Designing a minibinder against an NTF2 family protein

The target was a nuclear transport factor 2 (NTF2) family protein from Chloroflexota, possibly a single domain of it.

Target sequence: MDYLQQVNMVEDYLKSLNNFDLDQYLLLFTPDCVVNDPYGSAEFRGENGQRKFFTGMTETWHFFEMRTDSVYPGGNDRLAVRWSVSGTAKNAKTAEFSGISVFQFAGDKISRLDAYWHLGNMLAQIRE

The design began as a 63-residue minibinder: SKLREMLEEAKKAMSPRTFRKFKRWVDEAVPGASEEEAEQVLAFLQAQMEGYIDQDEEEAAAQ

Backbone model:
Amino acid sequence: MDYLQQVNMVEDYLKSLNNFDLDQYLLLFTPDCVVNDPYGSAEFRGENGQRKFFTGMTETWHFFEMRTDSVYPGGNDRLAVRWSVSGTAKNAKTAEFSGISVFQFAGDKISRLDAYWHLGNMLAQIRE
Amino acid sequence: SKLREMLEEAKKAMSPRTFRKFKRWVDEAVPGASEEEAEQVLAFLQAQMEGYIDQDEEEAAAQ
């Protein structure tokens, strides 16, 4: 997968989250994919793992907008992305946060996603 | 409380090692939160609980 294809895959990932589109989201991942988001939390594995992760996201947020700020190539099989999120939670509280994710690819799909961001800081914005 | 119910469910569903990881993660995710405050993000915490249960099963299978 070349650099432009990798960037397009990340854009499709952002769209799937921003549109709350589970079917689009699931199509992006390999069958044995791993999502660790944020890193140090649970590893969500395979399709069942992605469904569980996505449920947590859609049950937390009423509105979610994730945007790419910077993109950094990582050789043949990965891309590092700096991103920002604006969100409105189900309780009407809002959050603004940013982080870095490393996307790893196998074939034409995402095989691993490791995201780095301050979870406690985000949760503090919406838990009050 | 729903938070306590979640933690009791997690303790029954996980190995002791995995439950310690999950509980530590919860404490770091919502440091100093009252039960009422933590319940505002309960859906997020519950999704993570499910992830730790799956991770526990994967680690057992990979030994």

The site combined a loop around the target's Ser41, Ala42 and Phe44, a helix bearing Lys52, Glu59 and Thr60, and a stretch from Leu119 to Arg127. The binder met it mainly with its third helix. All structures and outcomes here were predicted, and none was measured. Each trial was compared with the parent, the best design up to that point.

Trial 1, Gly51→Ala, was predicted to stabilize the complex. The binder's glycine had only grazed the target's loop, whereas alanine packed against Ala42 and Phe44. A methyl group probably filled a gap while favoring the helix, though three contacts elsewhere were lost. This became the parent.

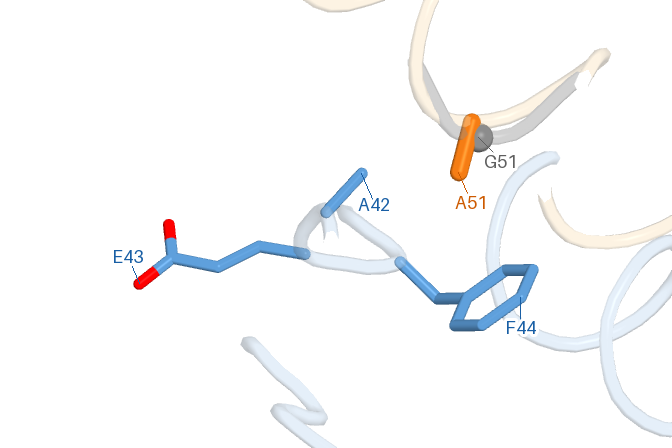
Gly51→Ala beside target Ala42, Glu43 and Phe44, with the old side chain gray, the new one orange and target residues blue. These views use one predicted model apiece and draw its polar contacts as dashes; only those that persist from model to model count as bonds in the text.

In trial 2, Gln48→Lys left predicted affinity about level. Lysine kept glutamine's hydrogen bonds to the target's Ser41 and Ala42 backbone and added one to the Asp37 backbone. The extra bond brought no clear benefit, and the parent stayed.

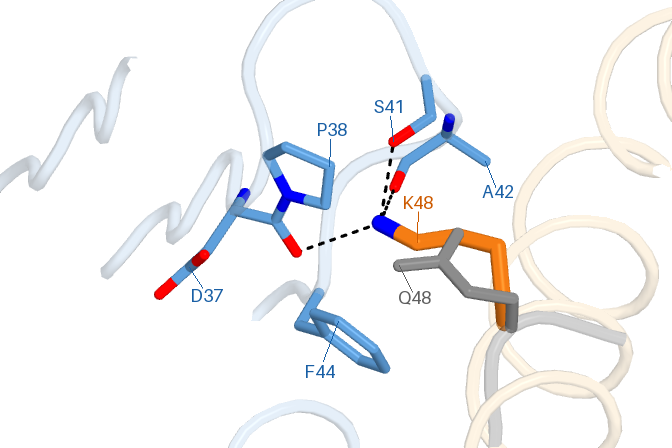
Gln48→Lys with target Asp37, Ser41, Ala42 and Phe44.

Trial 3 tried Gln40→Leu, a predicted loss. Leucine packed against the target's Asn91, Leu123 and Ile126 but could not keep glutamine's hydrogen bond to Asn91. The backbone bond from binder Pro31 to target Arg127 also vanished, so the new packing may have come at the expense of polar anchors.

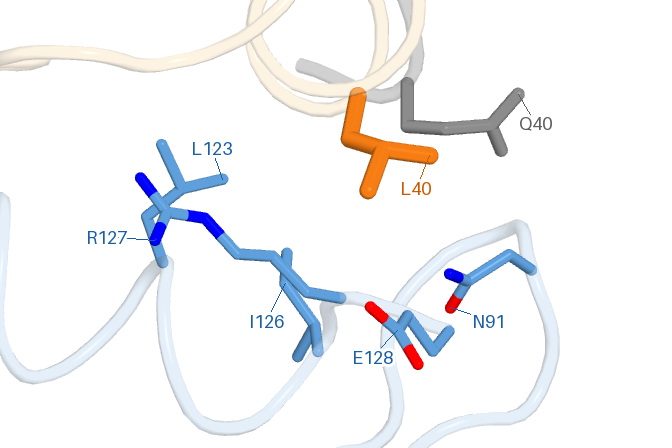
Gln40→Leu near target Asn91, Leu123, Ile126 and Arg127.

Predicted affinity rose with Ala43→Pro in trial 4. Both residues rested against the target's Glu59, and the binder's Phe44 now reached target Trp117. Proline usually disturbs helices, but here it may have subtly repositioned its neighbor. The swap was carried forward.

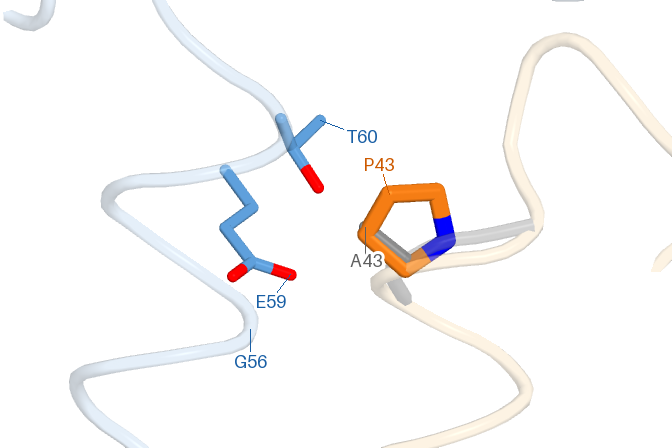
Ala43→Pro with target Gly56, Glu59 and Thr60.

Trial 5 repeated Gln48→Lys on the new parent, and predicted affinity fell sharply. Lysine made the same contacts as before, but binder Pro31 lost its bond to target Arg127 and binder Phe44 left target Leu123. The swap's effect seemed to depend on the surrounding sequence.

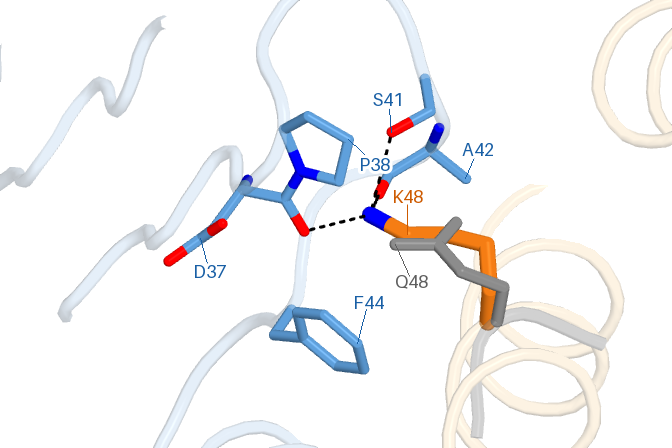
Gln48→Lys with target Asp37, Ser41, Ala42 and Phe44.

Gln40→Leu returned in trial 6 and was predicted to destabilize the complex. Once more, the hydrogen bonds to the target's Asn91 and Arg127 disappeared. New contacts, including a salt bridge from binder Glu37 to Arg127, apparently could not compensate.

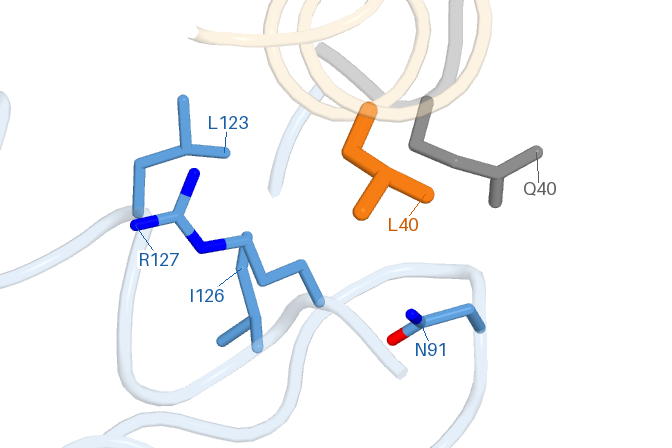
Gln40→Leu beside target Asn91, Leu123, Ile126 and Arg127.

Trial 7, Ala29→Val/Tyr52→Phe, brought a large predicted loss. Valine, on the second helix, added target Leu123 to alanine's contact with Leu119. Phenylalanine sat against target Ala42 as tyrosine had, though binder Ala51 lost touch with it. Neither swap could be blamed individually.

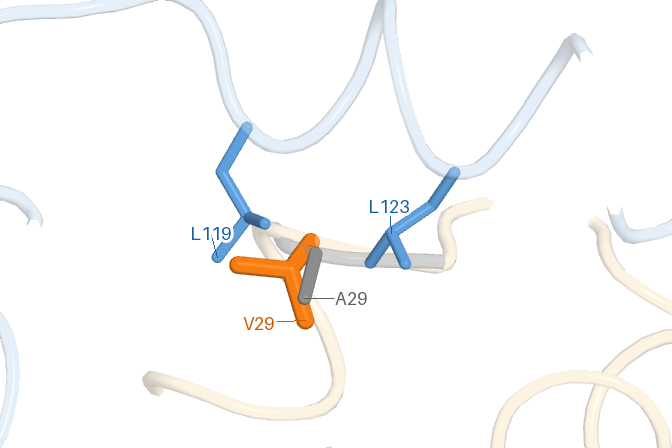
Ala29→Val with target Leu119 and Leu123.

With Asp54→Leu in trial 8, predicted affinity dropped steeply. Aspartate had formed a salt bridge with the target's Lys52, while leucine only brushed Arg45. A greasy side chain was probably a poor partner for this positively charged patch.

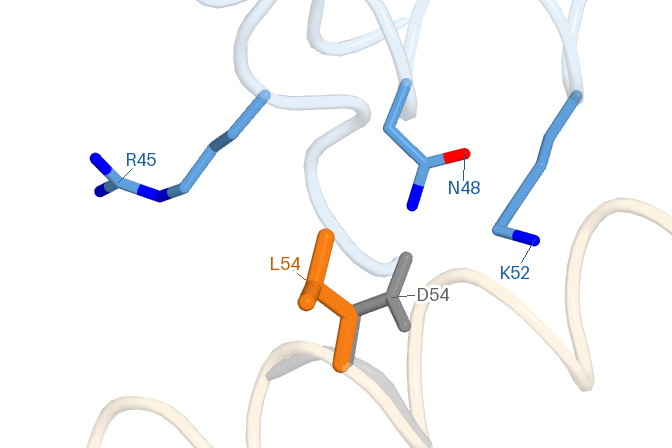
Asp54→Leu near target Arg45, Asn48 and Lys52.

Trial 9, Ala47→Lys, was predicted to destabilize the complex severely. Alanine had nestled against the target's Phe44. With lysine, no reliable binding arrangement emerged, so its contacts were uncertain. A long, charged chain likely did not fit there.

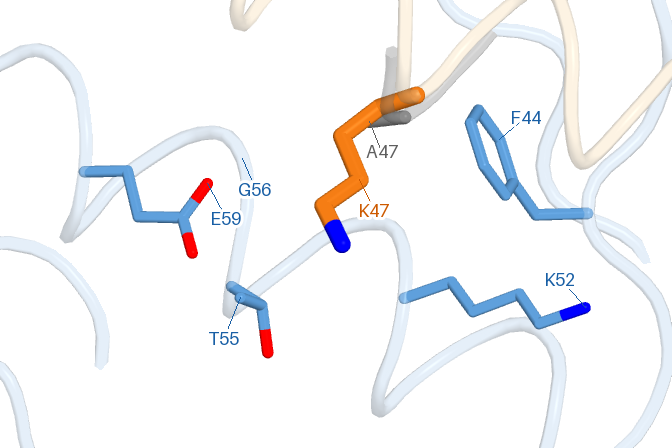
Ala47→Lys with target Phe44, Lys52 and Glu59.

Pro43→Ser gave a predicted loss in trial 10. Serine kept the contact with the target's Glu59 and even added a hydrogen bond. Since proline had also beaten alanine, its ring or backbone constraint probably mattered more than bonding.

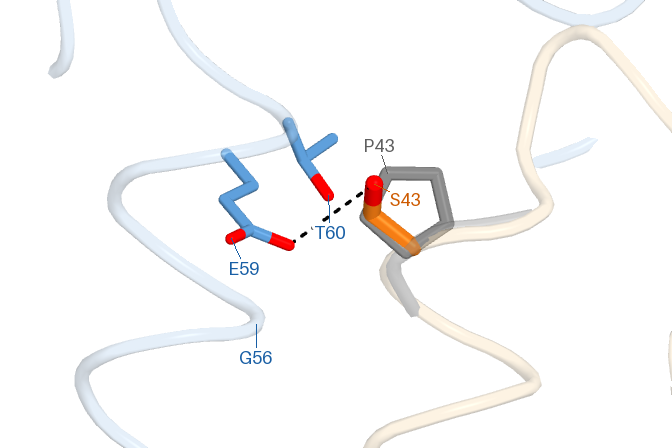
Pro43→Ser beside target Gly56, Glu59 and Thr60.

In trial 11, Glu28→Asp made no appreciable predicted difference. Both acids, on the second helix, scarcely reached the target's Gly120, so shortening the side chain changed little. The parent was kept.

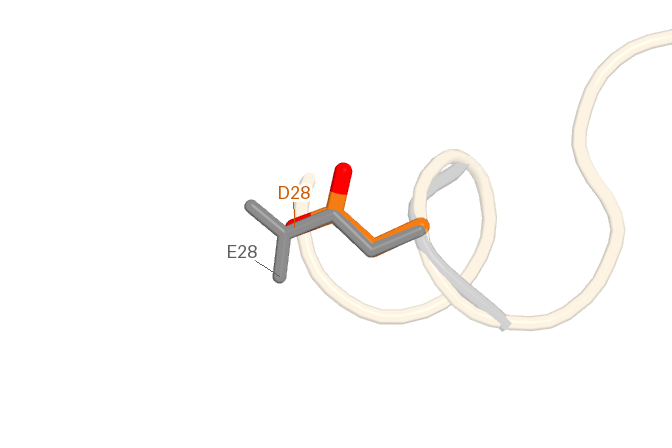
Glu28→Asp, with no target residue close enough to draw.

Trial 12 combined Glu50→Asp/Glu58→Leu, and predicted affinity fell. Aspartate still lay against the target's Lys52, but leucine gave up glutamate's salt bridge to Arg45. Binder Ala51 also slipped off target Ala42. Either swap could have been responsible.

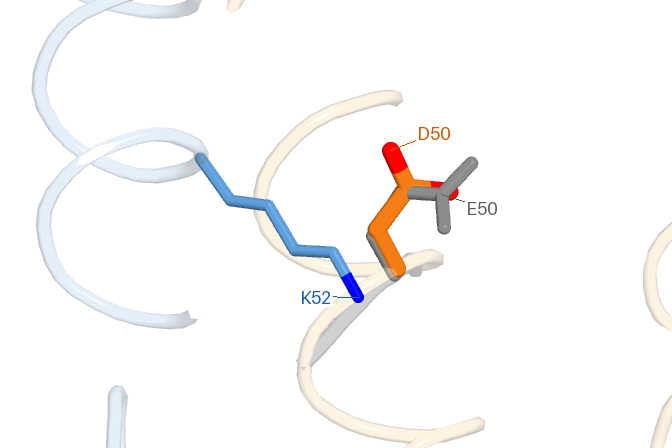
Glu50→Asp with target Lys52.

Ala33→Gly, in trial 13, produced a large predicted loss. Alanine, in the loop before the third helix, had packed against the target's Arg127. Glycine made no lasting contact, and binder Pro31 and Gln40 also let go of the arginine, suggesting that the methyl group helped organize this corner.

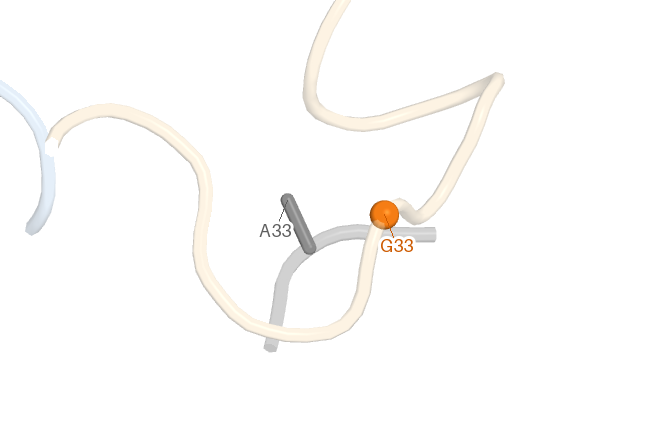
Ala33→Gly, with the old binder laid onto the new pose and no target residue close enough to draw.

Trial 14, Ala33→Leu, was predicted to destabilize the complex strongly. Leucine still touched the target's Arg127, but binder Gln40 no longer did, and binder Phe44 lost target Trp117 and Leu123. The added bulk may have pushed the neighboring helix out of place.

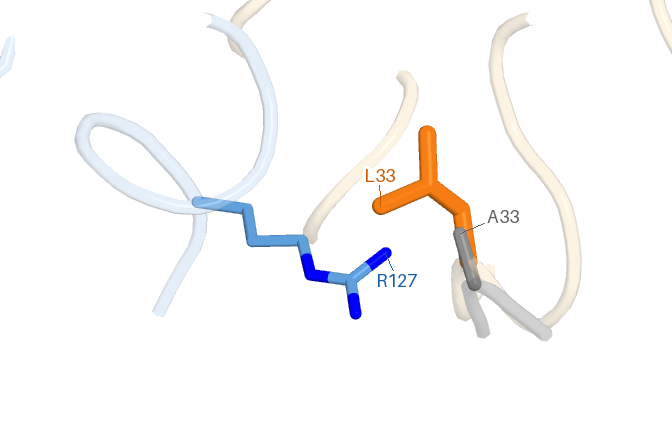
Ala33→Leu with target Arg127.

Trial 15 tested Ala33→Ser, a predicted loss. Serine replaced packing against the target's Arg127 with a hydrogen bond. Together, the variants suggested that this position needed a small, nonpolar side chain.

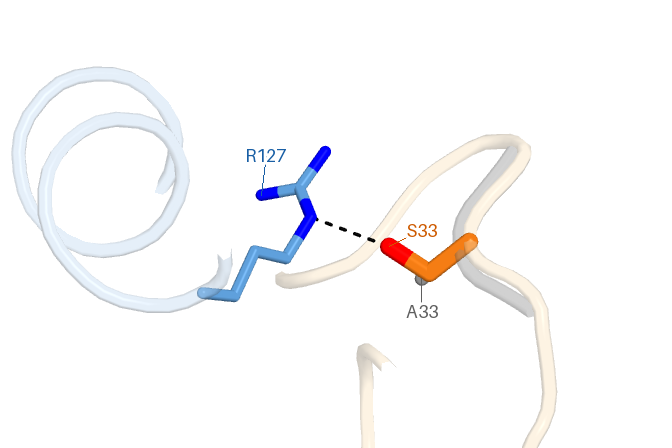
Ala33→Ser with target Arg127.

Phe44→Ile/Glu58→Leu yielded a predicted gain in trial 16. The binder's phenylalanine had contacted target Trp117, Leu119 and Leu123, whereas isoleucine settled between Thr60 and Leu123. Leucine again gave up the salt bridge to target Arg45. A better fit for isoleucine was plausible, but neither swap was tested alone. Both entered the parent.

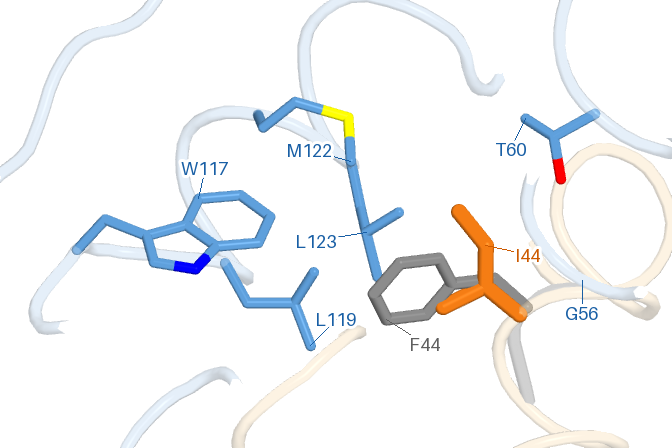
Phe44→Ile among target Thr60, Trp117, Leu119 and Leu123.

In trial 17, Ile44→Ala/Asp54→Tyr sent predicted affinity down sharply. Alanine hardly reached the target's Thr60 and Leu123. Tyrosine leaned on Arg45 and abandoned the salt bridge to Lys52, although binder Glu50 formed one instead. Lost packing and altered charge pairing could both have contributed.

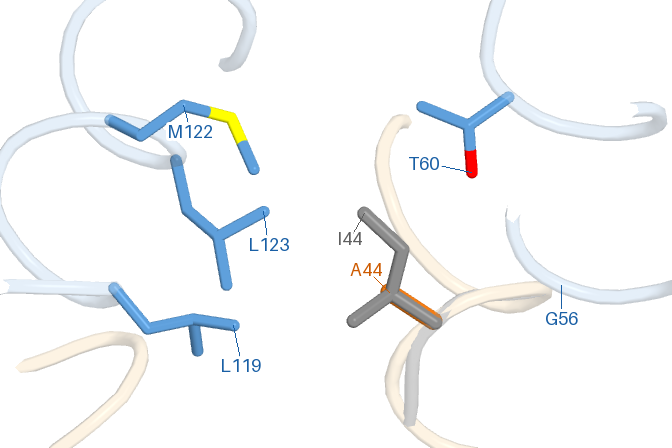
Ile44→Ala near target Thr60, Leu119 and Leu123.

The best design came from trial 16 and carried Ala43→Pro/Phe44→Ile/Gly51→Ala/Glu58→Leu. It was predicted to bind far better than the start, with a confidently modelled interface.

Final sequence: SKLREMLEEAKKAMSPRTFRKFKRWVDEAVPGASEEEAEQVLPILQAQMEAYIDQDELEAAAQ

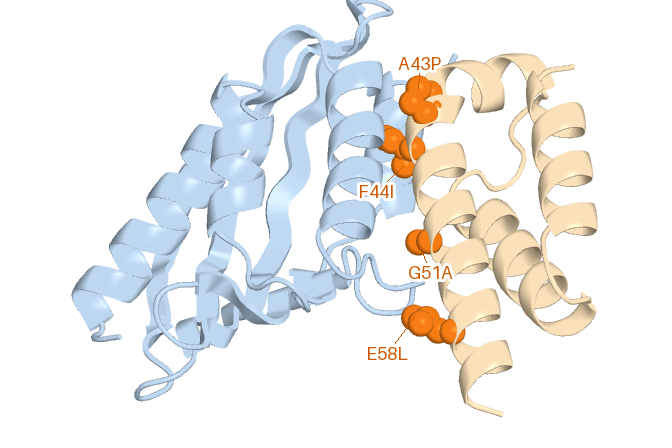
The final complex, with the target pale blue, the binder pale orange and side chains that differ from the start as orange spheres.

The predictions favored a close-fitting nonpolar core. That meant alanine at binder positions 47 and 51 against the target's Phe44, proline at 43 beside target Glu59, and probably isoleucine at 44 between target Thr60 and Leu123. Binder Trp25 and Val41, never varied, supplied further packing against target Leu119 and Leu123, respectively.

Around that core, the predictions favored specific polar partners: binder Gln40 for target Asn91, Gln48 for the Ser41 loop, and Asp54 for Lys52. The target's Arg127 was best served by the binder's Ala33 and the backbone of Pro31. They disfavored lysine at binder position 47 or, alongside Pro43, at 48, leucine at 40 or 54, and glycine, serine or leucine at 33. An added hydrogen bond was not, by itself, enough for a predicted gain.